Engineer: The target is a bacterial ferredoxin: MKTYEVKLITPEGEVRLEVGEDEYILDAAFEAGYNLPSMCLQGFCLTCASRLLNGEVDQSDAIRYYPEDKEAGFVLICSAKPRSNLCIKTHQKKEMQNQRDEYGLPYPRG

The starting design is a 69-residue minibinder: SLEEMGMQRIIVRAFYERPRGKSFEEGYALLKRDNPEVARMMEELLREMEDERERENLLQSIRMALALQ

Predicted structure:
């Protein structure tokens, strides 16, 4: 199985993970002992929102992921699979919500 | 656990596929009618979850899924 190196930039420091091509990034972080923000696990609540600084992901499993999110560089790590080595800035819920508001796109309150 | 996360993914997705604007009780009734195996999975998971916060997160995720437009 093909794996990629994923670098997470978190408020507590940088983390390096090996993530399989069919594995969600959030799940790999959990396995490595890192509990990142999450709730719905479906790609609609934005709790796991992160910024994709470098690389490519498959976000097709997310229920609510718009082209505007991708263009702005957001990723929902609960439902994103790596397609290259990645650099990701975590804890971006507020920033993604602001982007949704700017484009008039919905997100759940709460 | 990863296993619980997988079950939560299955459960929440099934509620998202229910008609919009339903209360939890209405959505649950439809889930039991249309997907009884998933309804049992949810019932078992809610009983077995030890962490109250995780249980509340699952319930909140279900309510959000039923409310999405």
């Amino acid at each position: 199985m093909k794996t990629y190196e994923v670098k997470l930039i978190t408020p507590e420091g940088e983390v390096r993970l090996e993530v399989g091509e069919d594995e969600y990034i959030l799940d790999a972080a959990f396995e490595a002992g890192y509990n990142l923000p999450s709730m719905c696990l479906q790609g609609f609540c934005l709790t796991c929102a992160s910024r994709l600084l470098n690389g490519e992901v498959d976000q097709s499993d997310a229920i609510r992921y718009y082209p505007e999110d991708k263009e702005a560089g957001f990723v929902l790590i609960c439902s994103a699979k790596p397609r290259s080595n990645l650099c990701i800035k975590t804890h971006q819920k507020k920033e993604m919500q602001n982007q949704r508001d700017e484009y008039g796109l919905p997100y759940p309150r709460g | 656990s990863l296993e619980e996360m997988g079950m939560q993914r299955i459960i929440v997705r099934a509620f998202y596929e229910r008609p919009r604007g339903k209360s939890f009780e209405e959505g649950y009734a439809l889930l039991k009618r249309d997907n009884p195996e998933v309804a049992r999975m949810m019932e078992e998971l809610l009983r077995e979850m030890e962490d109250e916060r995780e249980r509340e997160n699952l319930l909140q995720s279900i309510r959000m899924a039923l409310a999405l437009q």

Where do they meet?

Analyst: The binder's first and fourth helices cover a site made mostly of target loops, including Tyr24, Met39 to Phe44, and Ile63, beside a helix carrying Asp27, Phe30 and Glu31. No binder here has been made or tested; all structures and binding effects are predictions. Each candidate mutates the best binder so far, the template.

Engineer: With arginine 9 to glutamate and alanine 65 to aspartate, is binding tightened or loosened?

Analyst: Greatly loosened, by prediction, with no reliable pose. Arg9 in the first helix forms a salt bridge with target Asp27, lies against Tyr24 and Leu41, and hydrogen-bonds to the target backbone. Ala65 in the fourth touches target Phe44. Acids facing an acid and an aromatic ring could both be costly.

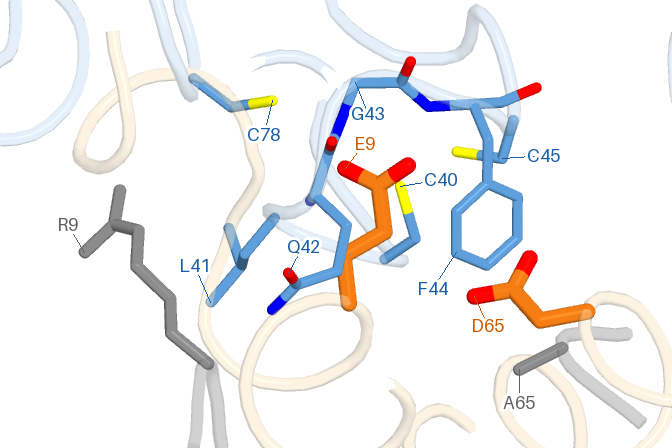
Arginine 9 to glutamate and alanine 65 to aspartate, overlaid on the template pose, with old side chains gray, new ones orange and target residues, including Leu41 and Phe44, blue. The close-ups each come from a single predicted structure, whose polar contacts are dashed; the text follows the consensus of the predictions, so the two can differ.

Engineer: Tell me whether serine 1 to tyrosine with glutamine 8 to methionine improves affinity.

Analyst: No, predicted affinity drops. Ser1 only grazes target Phe30, while Gln8 rests on target Leu41. The candidate's placement is too uncertain to show why the more hydrophobic pair loses.

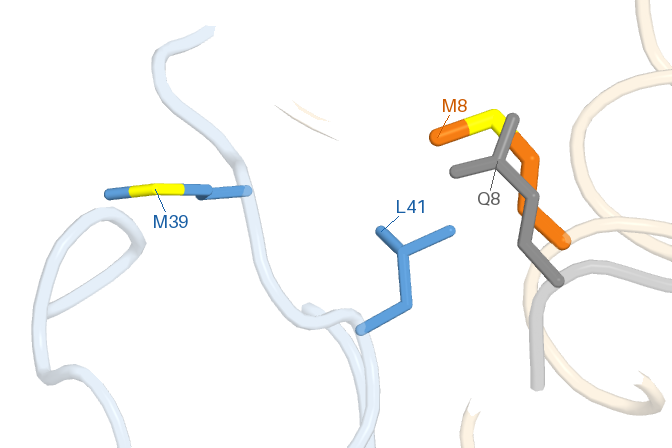
Glutamine 8 to methionine, with target Met39 and Leu41.

Engineer: Would arginine 9 to glutamate with alanine 65 to lysine outcompete the template?

Analyst: No, it is expected to lose badly, and has no dependable pose. Reversing the charge at 65 brings no rescue. That suggests trouble between Glu9 and target Asp27, though target Phe44 may tolerate neither charge.

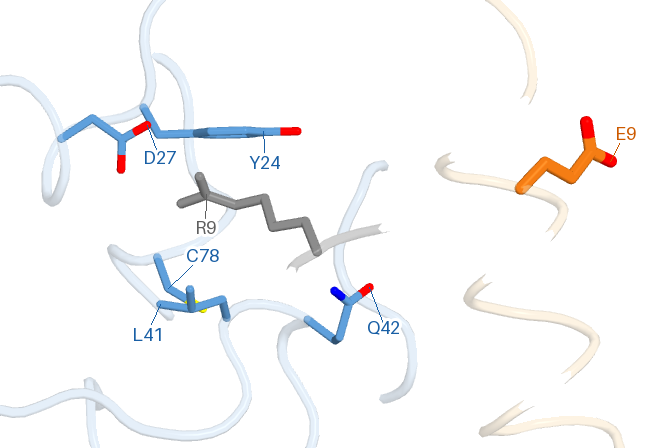
Arginine 9 to glutamate, overlaid on the template pose, with target Tyr24, Asp27 and Leu41.

Engineer: What does valine 12 to isoleucine do to affinity?

Analyst: It raises predicted affinity, and this becomes the template. Ile12 keeps valine's contacts with target Gln42 and Phe44 and also reaches Cys40, so the extra carbon probably fills spare room. Binder Arg20 also no longer sits near the like-charged target Arg64.

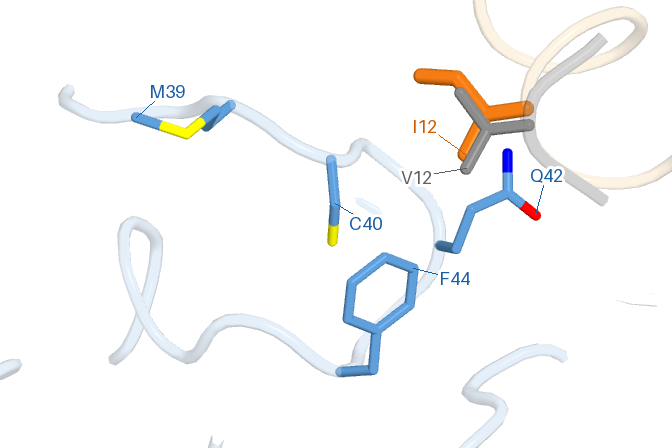
Valine 12 to isoleucine, with target Cys40, Gln42 and Phe44.

Engineer: Identify the impact of leucine 2 to aspartate with methionine 64 to glutamine.

Analyst: Computed binding strength decreases. Leu2 covers target Asp27, Phe30 and Glu31; aspartate gives up that packing and brings negative charge near Glu31. Gln64 still meets target Phe44 and Pro108, but is more polar than methionine. Binder Arg13 and Tyr16 also lose hydrogen bonds, although Arg9 gains one.

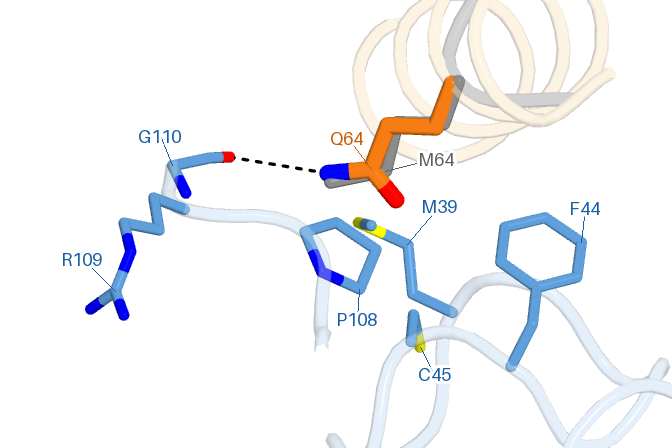
Methionine 64 to glutamine, with target Met39, Phe44 and Pro108.

Engineer: Does arginine 9 to asparagine with methionine 64 to threonine enhance binding?

Analyst: No, modelled binding falls sharply, and no clear pose emerges. Asparagine is too short and neutral to reproduce the salt bridge to target Asp27, and threonine probably covers less of target Phe44 and Pro108.

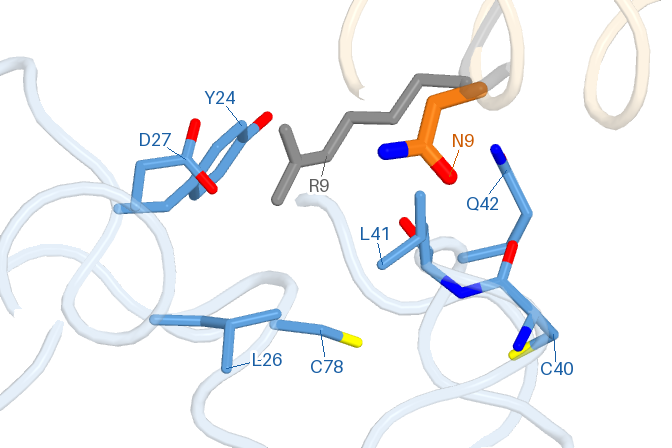
Arginine 9 to asparagine, overlaid on the template pose, with target Tyr24, Asp27 and Leu41.

Engineer: With leucine 2 to valine and arginine 9 to glutamate, is binding tighter or looser?

Analyst: Much looser, the predictions say, with placement unresolved. Valine offers less reach toward target Phe30. Glu9 now fares badly with position 65 untouched, strengthening the suspicion that target Asp27 repels it.

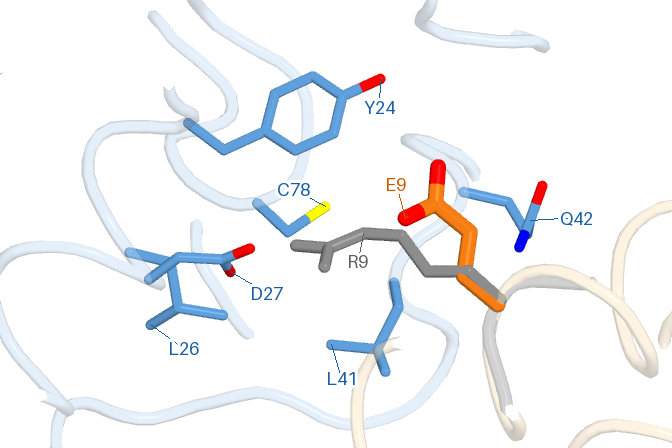
Arginine 9 to glutamate, overlaid on the template pose, with target Asp27, Leu41 and Gln42.

Engineer: Tell me whether serine 1 to asparagine with serine 61 to phenylalanine improves affinity.

Analyst: No, expected affinity drops steeply, without a trustworthy pose. Ser1 is peripheral, but Ser61 in the fourth helix hydrogen-bonds to the backbone of target Met39. Phenylalanine lacks the hydroxyl and may crowd that loop.

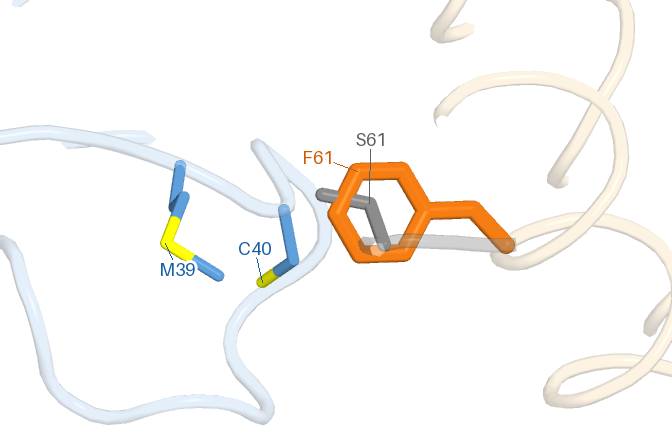
Serine 61 to phenylalanine, with target Met39 and Cys40.

Engineer: Would glutamine 8 to asparagine with arginine 9 to glutamine outcompete the template?

Analyst: No, it is predicted to trail far behind, with no settled pose. Gln8 only brushes target Leu41 and Gln42 in this template, so position 9 is the likelier cause. Glutamine can donate hydrogen bonds but offers target Asp27 no countercharge.

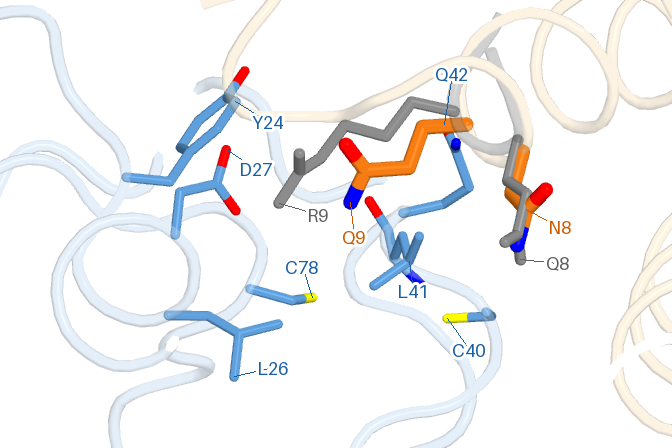
Arginine 9 to glutamine and glutamine 8 to asparagine, overlaid on the template pose, with target Asp27, Leu41 and Gln42.

Engineer: What do methionine 5 to isoleucine and tyrosine 16 to aspartate do to affinity?

Analyst: They lower it greatly in the prediction, leaving the pose uncertain. Met5 nestles against target Leu26, Phe30 and Leu41, where isoleucine's early branch may fit poorly. Tyr16 lies on target Ile63 and hydrogen-bonds to Arg64; aspartate might attract that arginine but lacks the ring and reach.

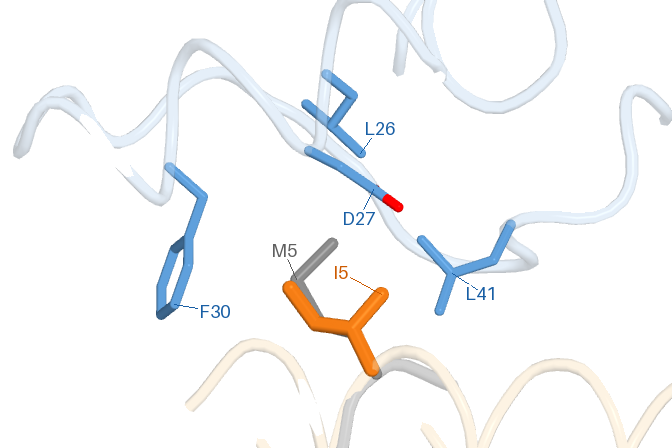
Methionine 5 to isoleucine, with target Leu26, Phe30 and Leu41.

Engineer: Identify the impact of serine 1 to threonine with asparagine 57 to valine.

Analyst: Predicted binding strength decreases. Thr1 still just skims target Phe30, and Val57 presses on target Met39, which asparagine hardly reaches. However, binder Met5 loses target Leu41 and binder Arg13 loses target Ile63, perhaps outweighing that gain.

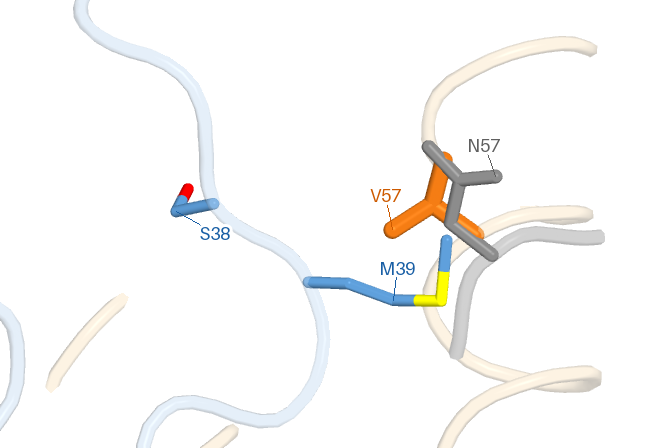
Asparagine 57 to valine, with target Ser38 and Met39.

Engineer: Does serine 1 to alanine with methionine 5 to tyrosine enhance binding?

Analyst: No, it reduces computed binding. Ala1 remains marginal. Tyr5 keeps methionine's partners and adds a hydrogen bond to target Asp27, but binder Tyr16 loses its bond to target Arg64, and binder Ala65 leaves target Phe44. The bulky ring may shift the binder.

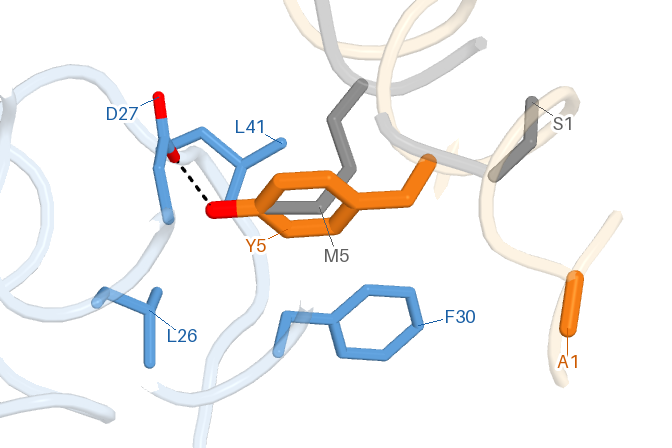
Methionine 5 to tyrosine and serine 1 to alanine, with target Asp27, Phe30 and Leu41.

Engineer: With arginine 9 to tryptophan and methionine 64 to asparagine, is binding tightened or loosened?

Analyst: Severely loosened, as modelled, and the placement is unreliable. Tryptophan has bulk but no charge for target Asp27. Asparagine is short and polar where methionine covers target Phe44 and Pro108, so both may contribute.

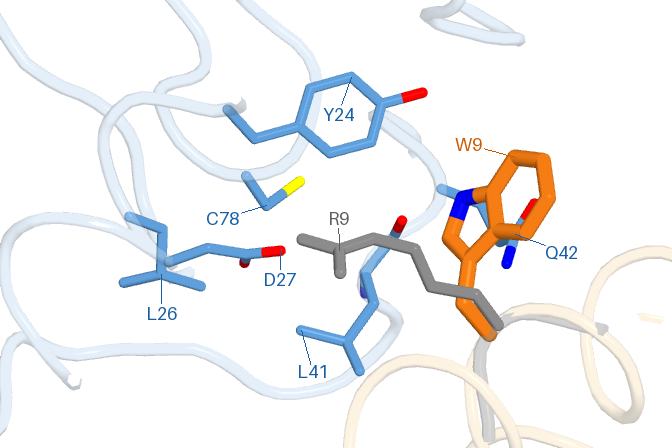
Arginine 9 to tryptophan, overlaid on the template pose, with target Tyr24, Asp27 and Leu41.

Engineer: Tell me whether glutamate 4 to glutamine with isoleucine 12 to threonine improves affinity.

Analyst: No, predicted affinity drops. Neither residue at 4 makes lasting target contact. Thr12 retains target Gln42 and Phe44 but loses Cys40, and new backbone contacts from binder Gln8 and Arg9 apparently don't compensate. As with valine, the smaller side chain seems to underfill this spot.

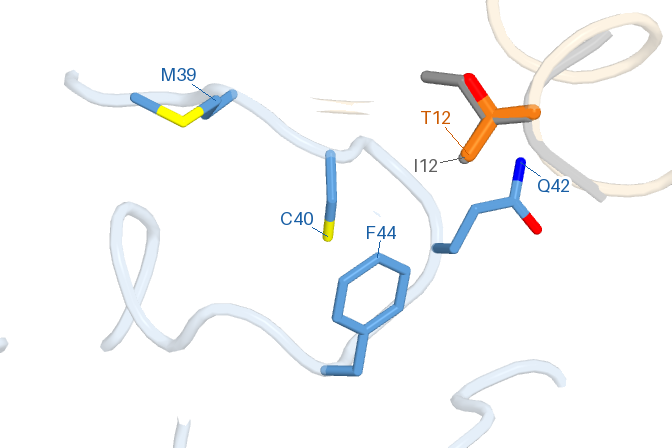
Isoleucine 12 to threonine, with target Cys40, Gln42 and Phe44.

Engineer: Would methionine 5 to leucine with methionine 42 to phenylalanine outcompete the template?

Analyst: Yes, it is expected to, and both mutations enter the template. Leu5 keeps target Leu41 and trades Leu26 and Phe30 for Asp27. Binder position 42, in the third helix, has no consistent target contact either way. Helix-friendly leucine or firmer internal packing could help, but the contacts don't settle it.

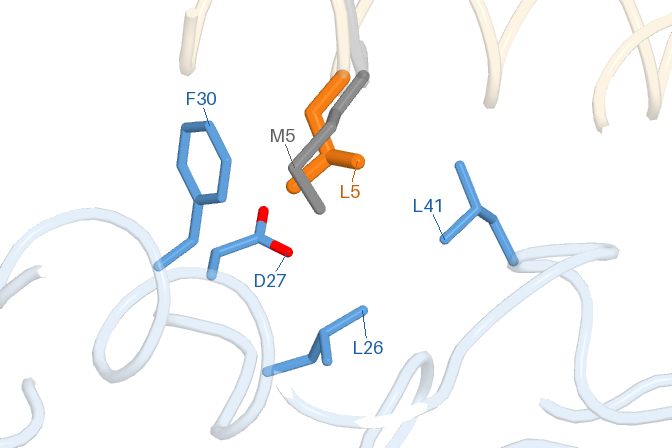
Methionine 5 to leucine, with target Asp27, Phe30 and Leu41.

Engineer: What do arginine 9 to tyrosine and tyrosine 16 to threonine do to affinity?

Analyst: They lower predicted affinity drastically, with no credible pose. Tyrosine cannot form the salt bridge with target Asp27, and threonine is probably too short to span target Ile63 and Arg64.

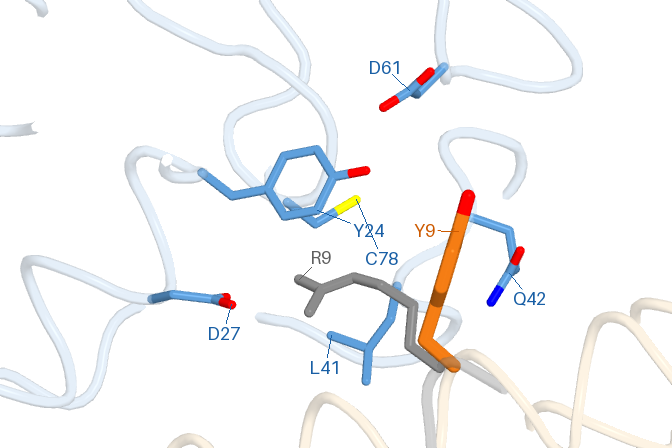
Arginine 9 to tyrosine, overlaid on the template pose, with target Tyr24, Asp27 and Leu41.

Engineer: Identify the impact of serine 1 to threonine with asparagine 57 to serine.

Analyst: Modelled binding strength decreases sharply. Before and after, position 1 only grazes target Phe30 and position 57 only grazes target Met39, so the contacts leave this large loss unexplained.

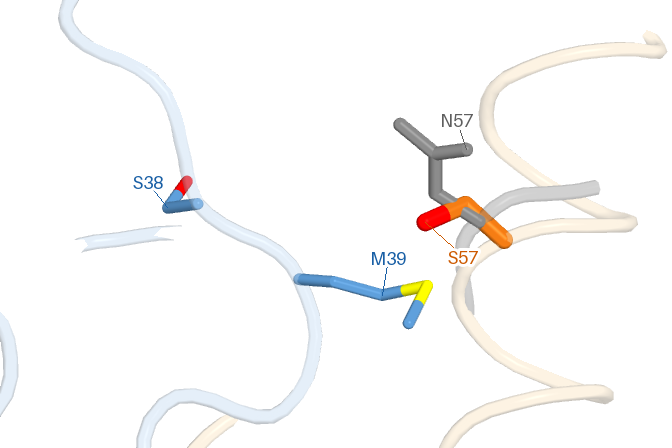
Asparagine 57 to serine, with target Ser38 and Met39.

Engineer: Does arginine 18 to asparagine with arginine 53 to glutamate enhance binding?

Analyst: Yes, it enhances predicted binding, and the template takes both. Position 18 is in a loop and 53 in the fourth helix, and neither holds a target contact before or after. Any effect through overall charge or fold stability is conjecture.

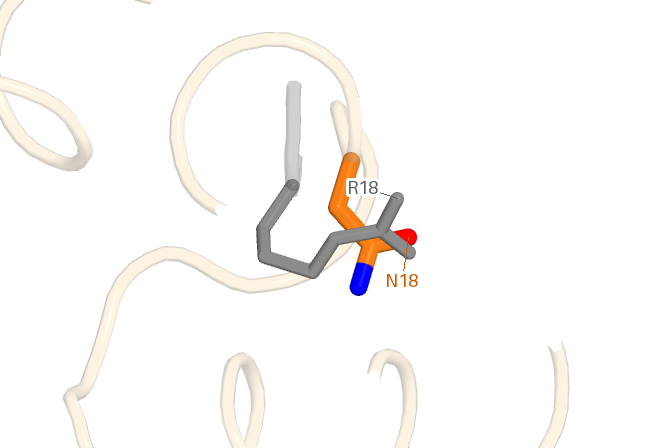
Arginine 18 to asparagine, with no target residue near enough to draw.

Engineer: With arginine 9 to lysine and glutamine 60 to valine, is binding tightened or loosened?

Analyst: Loosened, by prediction, so the template stands. Lys9 preserves the salt bridge to target Asp27 and contacts with Leu41 and Gln42, but loses Tyr24 and the hydrogen bond to the Cys78 backbone. Binder Leu2 also leaves target Asp27, while Val60, like glutamine, scarcely meets target Met39. Charge probably holds the pose, with arginine's broad guanidinium group supplying what lysine cannot.

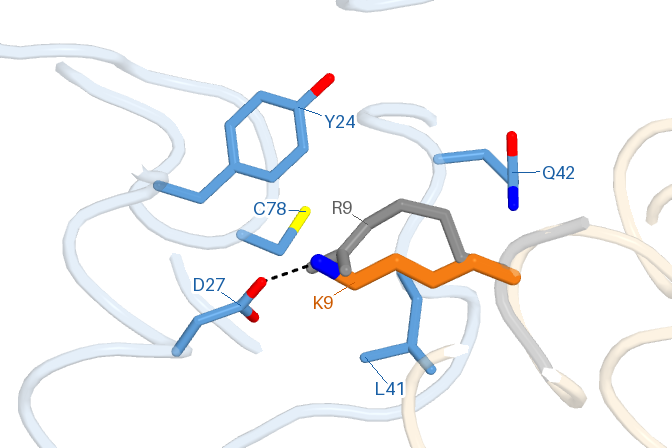
Arginine 9 to lysine, with target Tyr24, Asp27 and Cys78.

Engineer: Which design is best overall?

Analyst: The template carrying Leu5, Ile12, Asn18, Phe42 and Glu53. It is predicted to bind far better than the start, with a confidently modelled interface: SLEELGMQRIIIRAFYENPRGKSFEEGYALLKRDNPEVARMFEELLREMEDEEERENLLQSIRMALALQ

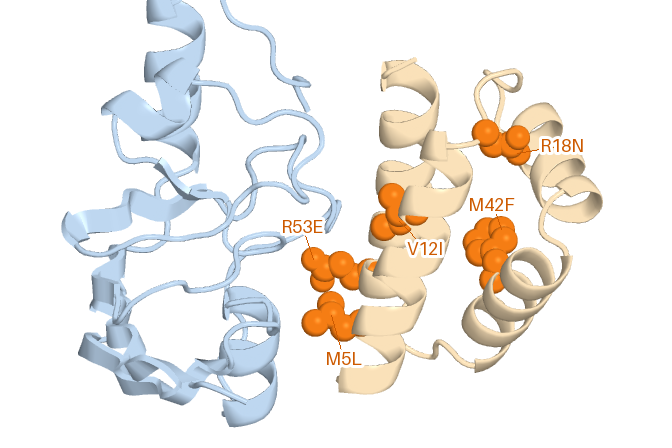
The final complex, with the target pale blue, the binder pale orange and side chains differing from the start as orange spheres.

Engineer: What does this target want from a binder?

Analyst: The predictions favor arginine at binder position 9, pairing with target Asp27 while reaching Tyr24, Leu41 and the Cys78 backbone. Around it they favor aliphatic side chains: Leu2 against target Asp27, Leu5 against Phe30 and Leu41 in the final model, and Ile12 against Cys40 and Gln42. Farther along, binder Arg13 hydrogen-bonds to target Gln42 and the Asp61 backbone, and binder Tyr16 spans target Ile63 and Arg64.

In the fourth helix, they favor a small hydrogen-bonding serine at 61 for the target's Met39 backbone, and nonpolar Met64, Ala65 and Leu68 over target Phe44.

They disfavor acidic or neutral residues at 9, an acid at 2, smaller residues at 12 or 16, bulk at 61, and polar or charged residues at 64 and 65. Only the gain from Ile12 is isolated; the other preferences are inferred from paired mutations or from contacts alone.